How does a protein grip a patch of greasy loops bordered by charges? Nonpolar side chains need to be covered, while the polar groups around them need either water or a new partner. That is the problem facing a nanobody directed at a thioredoxin-like fold domain-containing protein from Chloroflexota. Every structure and effect described here is a prediction, with no binding measurements behind it.

The target sequence: MKVVYYKSIVCPRCIPTNRLIKRLKHTHPEIQVEEVEILTNMRRARADGVKHVPTIIAGTRRFYHAPTLEELVRAVKAAPESMNMA

The starting nanobody: QVQLQESGGGLVQAGGSLRLSCAASGTTLRSLSLGWYRQAPGKERELVAGILRSGSTEYADSVKGRFTISRDNAKNTVYLQMNSLKPEDTAVYYCAVIRYDYDYGTPGPAYWGQGTQVTVSS

In silico complex, binder last:
Amino acid sequence: MKVVYYKSIVCPRCIPTNRLIKRLKHTHPEIQVEEVEILTNMRRARADGVKHVPTIIAGTRRFYHAPTLEELVRAVKAAPESMNMA
Amino acid sequence: QVQLQESGGGLVQAGGSLRLSCAASGTTLRSLSLGWYRQAPGKERELVAGILRSGSTEYADSVKGRFTISRDNAKNTVYLQMNSLKPEDTAVYYCAVIRYDYDYGTPGPAYWGQGTQVTVSS
């Protein structure tokens, strides 16, 4: 189970999402979380279709603002195994 | 109106060090987020280090532990200390103001300096 969170150090809109991601890490350590600074990962962001921050990728779902913790966990757990390629 | 001037580039042997400076005119750097970008021949410009107005910093993985960005508000100047230089660090280095665009939801450079060449020989 994996979440990819695109963010930036220069993104004020990312602050609520940063707090959510911190909570997720604390309450659900079984979920792998990768935080990606978009400024230093522009090619990866382009390949993932990420055009703005914050962007959370969880299974087939994308969030462009902080969802509730329950919504995020549900999205990660609902992901088909074939969608979790690493 | 806003002008950024880089200096401190040059030729250095691998393992060596350089300190780049970026002096600003037409604005005060104290309230800005800034970054050092580099462009190697045939490649796109990439951010290697950024510093928020708060002092928080971010680095590209390829330079973590070797490069340090800092700011001296009294001198209106941003620095990039580059240690343990490698031939792969050879590039033109640019200072830039970084801003978040609320309309597009993207961060990026807003103003560029003219650049300073860094060449690392093996």

Residues are numbered sequentially along each chain, without an antibody numbering scheme. In the starting model, the binder's CDR3 loop lies across target V10, P12, I38, L39 and V53, while CDR2 meets target I9 and the framework reaches L39, T40 and R46. This design is the first baseline, and any variant that improves on the baseline takes its place.

What happens when I98Y puts an aromatic ring into CDR3? Predicted affinity falls. The binder's isoleucine rests against target V10 and L39, a natural match of aliphatic side chains. With tyrosine, the model finds no reliable arrangement for the complex, so the new contacts are unknown, though a long ring with a polar tip may fit poorly here.

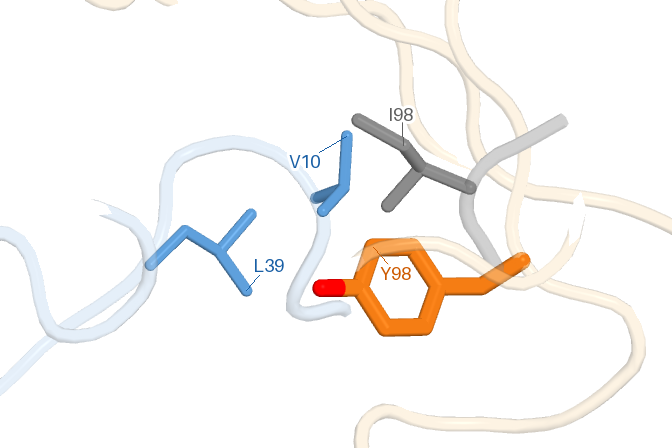
I98Y beside target V10 and L39, with the old side chain in gray, the new one in orange and target residues in blue. Only one of the repeated predictions is pictured each time, with dashes for its possible hydrogen bonds; some don't hold up in repeat predictions, and the text doesn't count them.

How does L52S, a smaller and more polar residue in CDR2, fare? Predicted affinity rises, and this variant becomes the baseline. Leucine lies against target I9 and V10, which serine only grazes. Elsewhere, binder S33 gains contact with target V10, and binder T106 with target I38. In exchange, binder Y100 and Y102 part from target R13 and P12, respectively, and binder G105 loses its backbone hydrogen bond with target V53. Removing bulk may let the nanobody settle differently.

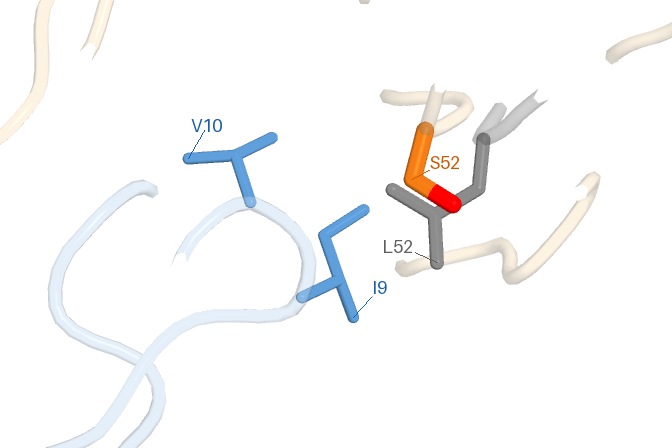
L52S with target I9 and V10.

Does adding a positive charge through Y59K matter? Predicted affinity holds about level, so the tyrosine stays. Either side chain only brushes target T40, which suggests that this CDR2 position has little to do with the interface.

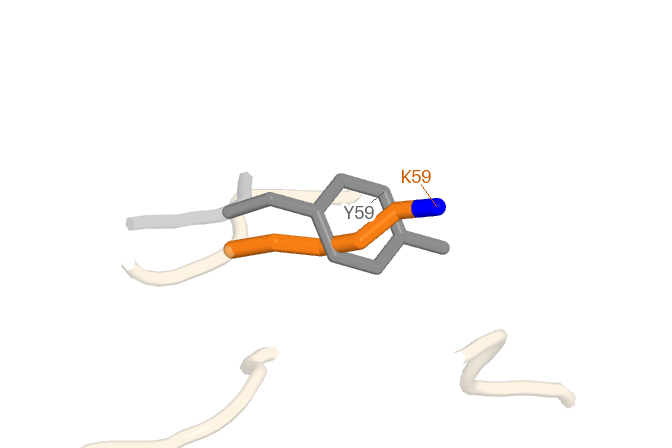
Y59K, with no target residue near enough to draw.

What about a negative charge nearby, with S56D? There is no real change in predicted affinity, and the baseline stands. Aspartate sits against target I9 just as serine does, and a nonpolar neighbor offers its charge nothing to pair with.

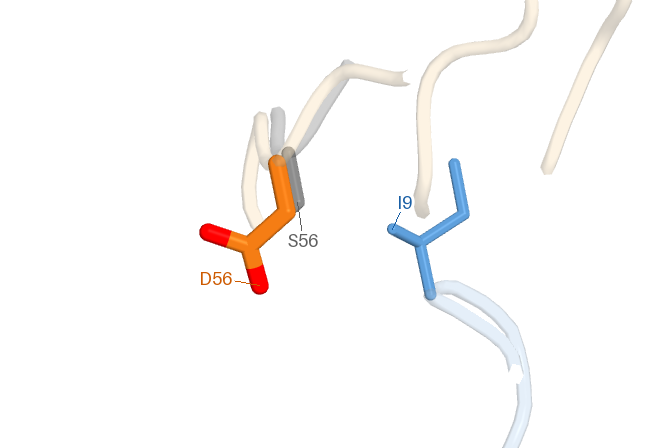
S56D next to target I9.

What does the large ring system of P107W do in CDR3? Predicted affinity falls sharply. The binder's proline nestles among target V10, I38, L39 and V53, whereas the tryptophan variant cannot be placed on the target with confidence. Tryptophan is hydrophobic too, but probably has the wrong shape for a space that accommodates a compact ring.

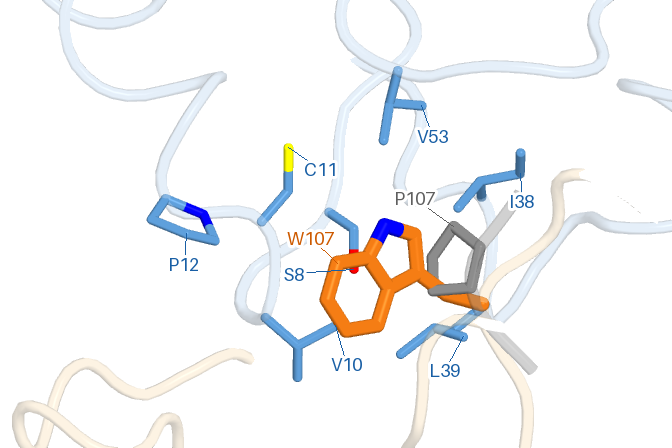
P107W among target S8, V10, C11, P12, I38, L39 and V53.

What if S52G removes the side chain at binder position 52 altogether? Predicted affinity falls, and serine is kept. Glycine retains a faint touch on target I9 but none on V10. Binder T106 gains a hydrogen bond to the backbone of target K51, while binder E44 loses a salt bridge with target R43 and binder Y100 loses contact with target P12. Since serine outperforms both leucine and glycine, the position seems to suit a small side chain, perhaps because glycine leaves the loop too flexible.

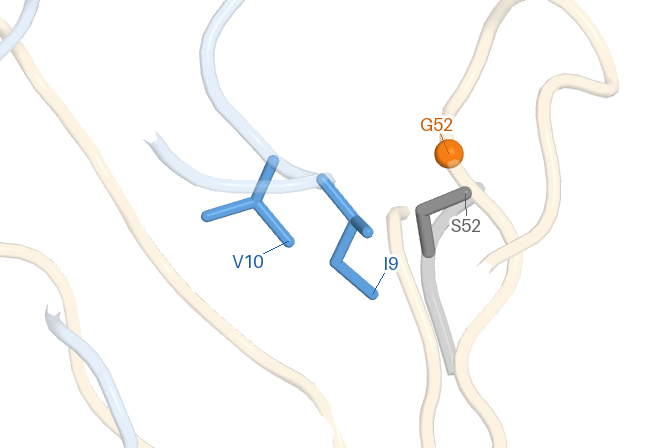
S52G alongside target I9 and V10.

How does the site respond to the long, charged side chain of P107R? The result is a steep fall in predicted affinity. No dependable model of the complex emerges to compare with proline's contacts at target V10, I38, L39 and V53. Burying a charge among those nonpolar residues would probably be costly, on top of the added bulk.

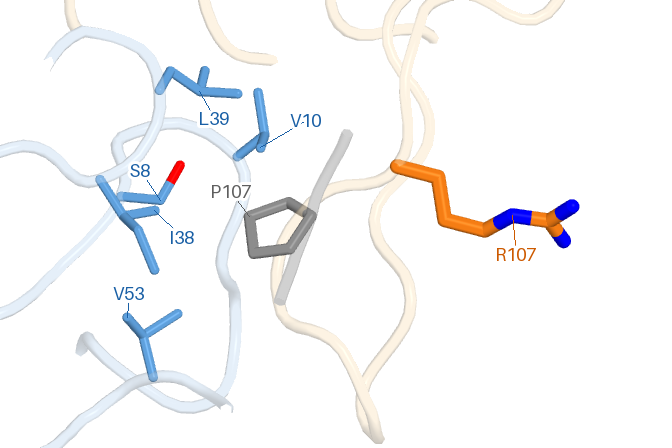
P107R with target S8, V10, I38, L39 and V53.

And what of the smallest residue at that position, in P107G? Predicted affinity falls, though less than with tryptophan or arginine, and the binding geometry is again uncertain. Glycine cannot crowd the four target residues that proline touches, so excess size cannot explain all three results. Proline likely supplies both a snug nonpolar surface and a backbone restraint that shapes CDR3, and it remains in the baseline.

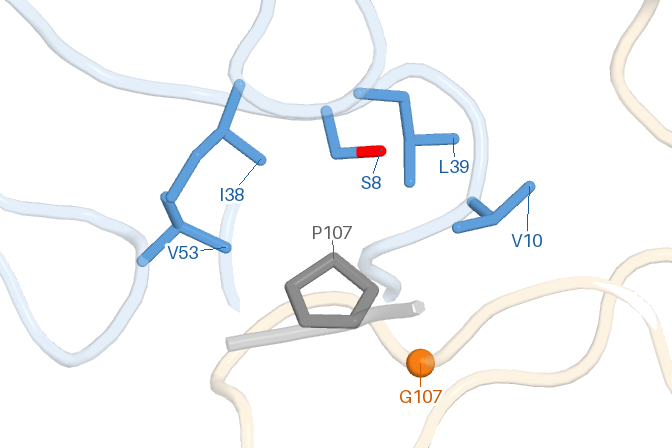
P107G amid target S8, V10, I38, L39 and V53.

What comes of I98N, which keeps roughly the same size but adds polarity? Predicted affinity falls a long way. Isoleucine covers target V10 and L39, while the asparagine variant has no trustworthy placement. An amide would have to shed water there without finding hydrogen bond partners on either side chain. Together with the tyrosine result, this suggests a preference for a medium-sized aliphatic residue, and isoleucine stays.

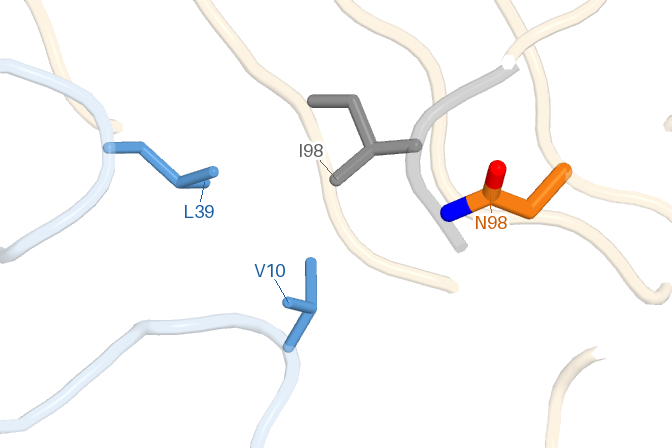
I98N overlaid on the baseline's pose, with target V10 and L39.

Does exchanging a hydroxyl for hydrocarbon in T106I make a difference? Predicted affinity rises, and the replacement joins L52S in the baseline. Threonine touches target I38 and K51 and shares a backbone hydrogen bond with K51, whereas isoleucine leans on target H52 in this model. Binder Y100 regains target R13, and binder G105 recovers its backbone bond with target V53, although the salt bridge from binder E44 to target R43 is lost. The more hydrophobic side chain may seat this stretch of CDR3 more favorably.

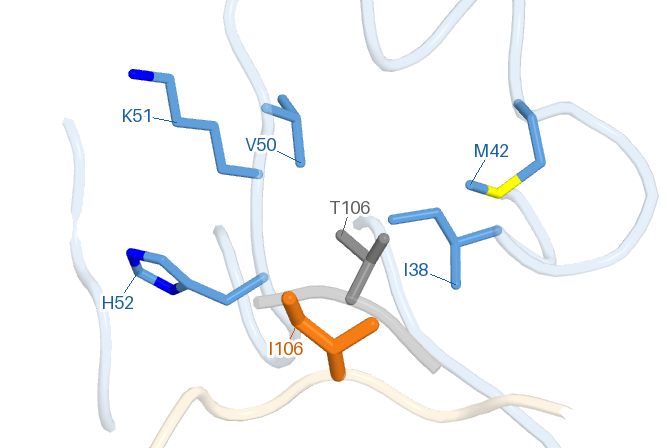
T106I with target I38, M42, V50, K51 and H52.

What happens next door when G105N introduces an amide? Predicted affinity rises sharply, making this the new baseline. Glycine offers only its backbone hydrogen bond with target V53. Asparagine keeps that bond, adds another to target R13 and rests against target H52. An amide oxygen is a good acceptor for arginine's donors, so the gain plausibly comes from engaging the polar border of the site while preserving the backbone pairing. Unlike binder position 98, this position gives asparagine a partner.

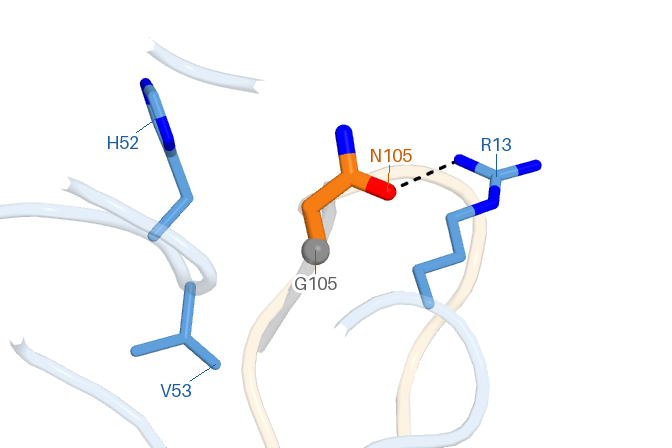
G105N beside target R13, H52 and V53.

How much does the hydroxyl removed by Y100F count? Predicted affinity is essentially unchanged, and tyrosine is retained. Both rings cover target V10, C11, P12 and R13, but phenylalanine cannot make the hydrogen bond to the backbone of target V53. Meanwhile, the backbone of binder Y102 gains a hydrogen bond to target R13, and binder N105 loses contact with target H52. Either the ring does most of the work or these small changes cancel.

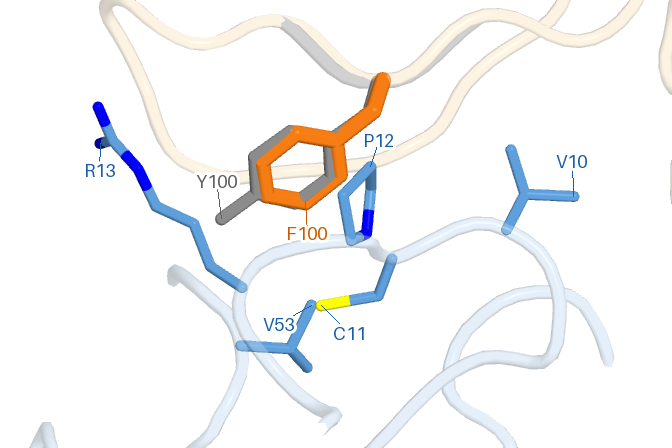
Y100F against target V10, C11, P12, R13 and V53.

Does removing a charge from CDR2 with R53S have an effect? Predicted affinity stays about where it is, and the replacement is not adopted. Neither arginine nor serine makes lasting contact with the target, so there is apparently little to gain or lose.

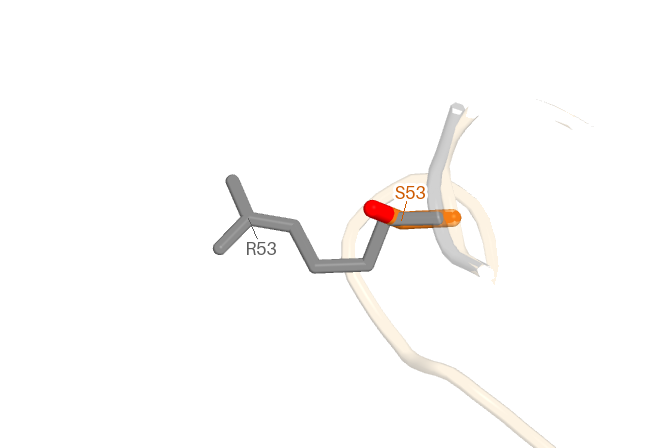
R53S, with no target residue within drawing range.

What follows when Y102N trades a CDR3 ring for a small amide? Predicted affinity falls heavily, so tyrosine remains. In the current baseline it lies against target P12 and R13, while asparagine scarcely reaches R13. Binder S52 also loses contact with target I9. Aromatic faces pair well with proline rings and arginine side chains, and the loss of that broad surface is the likely cause.

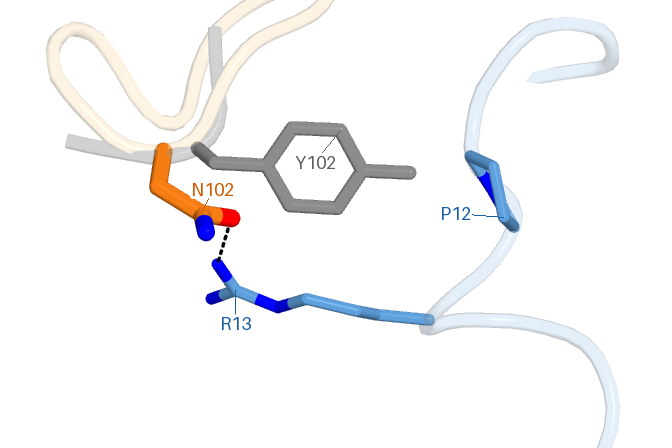
Y102N near target P12 and R13.

Is the interface sensitive to the shifted branch point of I51L? Predicted affinity hardly moves, leaving the baseline as it is. Both isomers make only glancing contact with target I9. Binder I106, which also reaches target I38 in the current baseline, loses that contact at no evident cost.

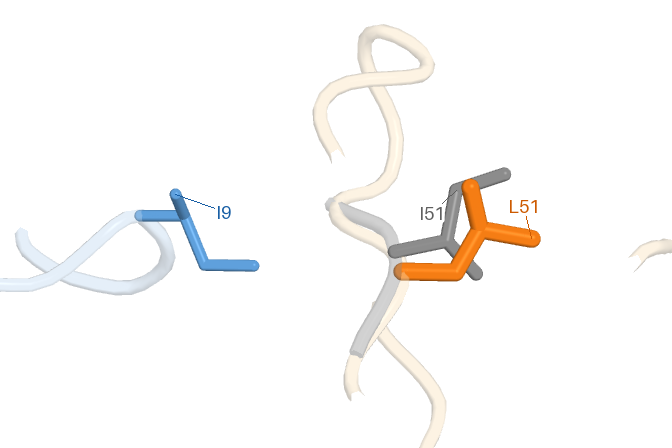
I51L beside target I9.

What does swapping arginine for a neutral chain in R99M do? Predicted affinity is much the same, and arginine is kept. Although this position lies between two binder residues that press on the target, both side chains merely skim target V10, which probably explains the indifference.

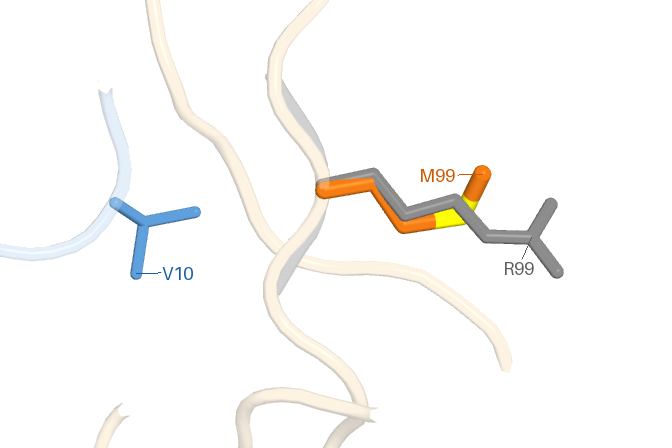
R99M with target V10.

The best design overall carries L52S/G105N/T106I. Its interface is modelled with confidence, and its predicted affinity is far above that of the start.

Its sequence: QVQLQESGGGLVQAGGSLRLSCAASGTTLRSLSLGWYRQAPGKERELVAGISRSGSTEYADSVKGRFTISRDNAKNTVYLQMNSLKPEDTAVYYCAVIRYDYDYNIPGPAYWGQGTQVTVSS

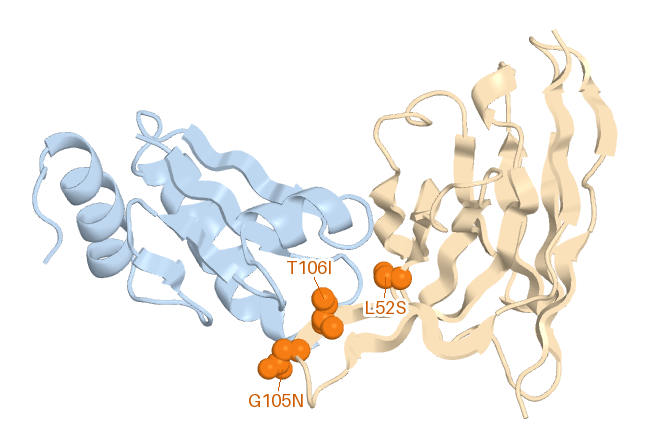
The whole final complex, with the target in pale blue, the binder in pale orange and the side chains of L52S/G105N/T106I as orange spheres.

So what does this target want from a binder? At the center, the predictions favor compact nonpolar side chains: binder I98 against target V10 and L39, and binder P107 against target S8, V10, I38 and L39. Beside them, they favor aromatic rings at binder positions 100 and 102, covering the target loop from V10 to R13, with either tyrosine or phenylalanine serving at 100.

Toward the border, they favor asparagine at binder position 105, where it bonds to target R13 while its backbone pairs with target V53. Isoleucine is preferred over threonine at binder position 106, and a small serine suits position 52, next to target I9. The framework adds binder L47 on target L39 and T40 and a salt bridge from binder E44 to target R46, though no variant tests these positions. The replacements tried at binder positions 51, 53, 56, 59 and 99 make little difference.

The predictions argue against bulky or polar replacements at binder positions 98 and 107, against glycine at 52 or 107, and against giving up the ring at 102. They favor a close nonpolar fit over the greasy patch, with polar groups placed where the target offers them a partner.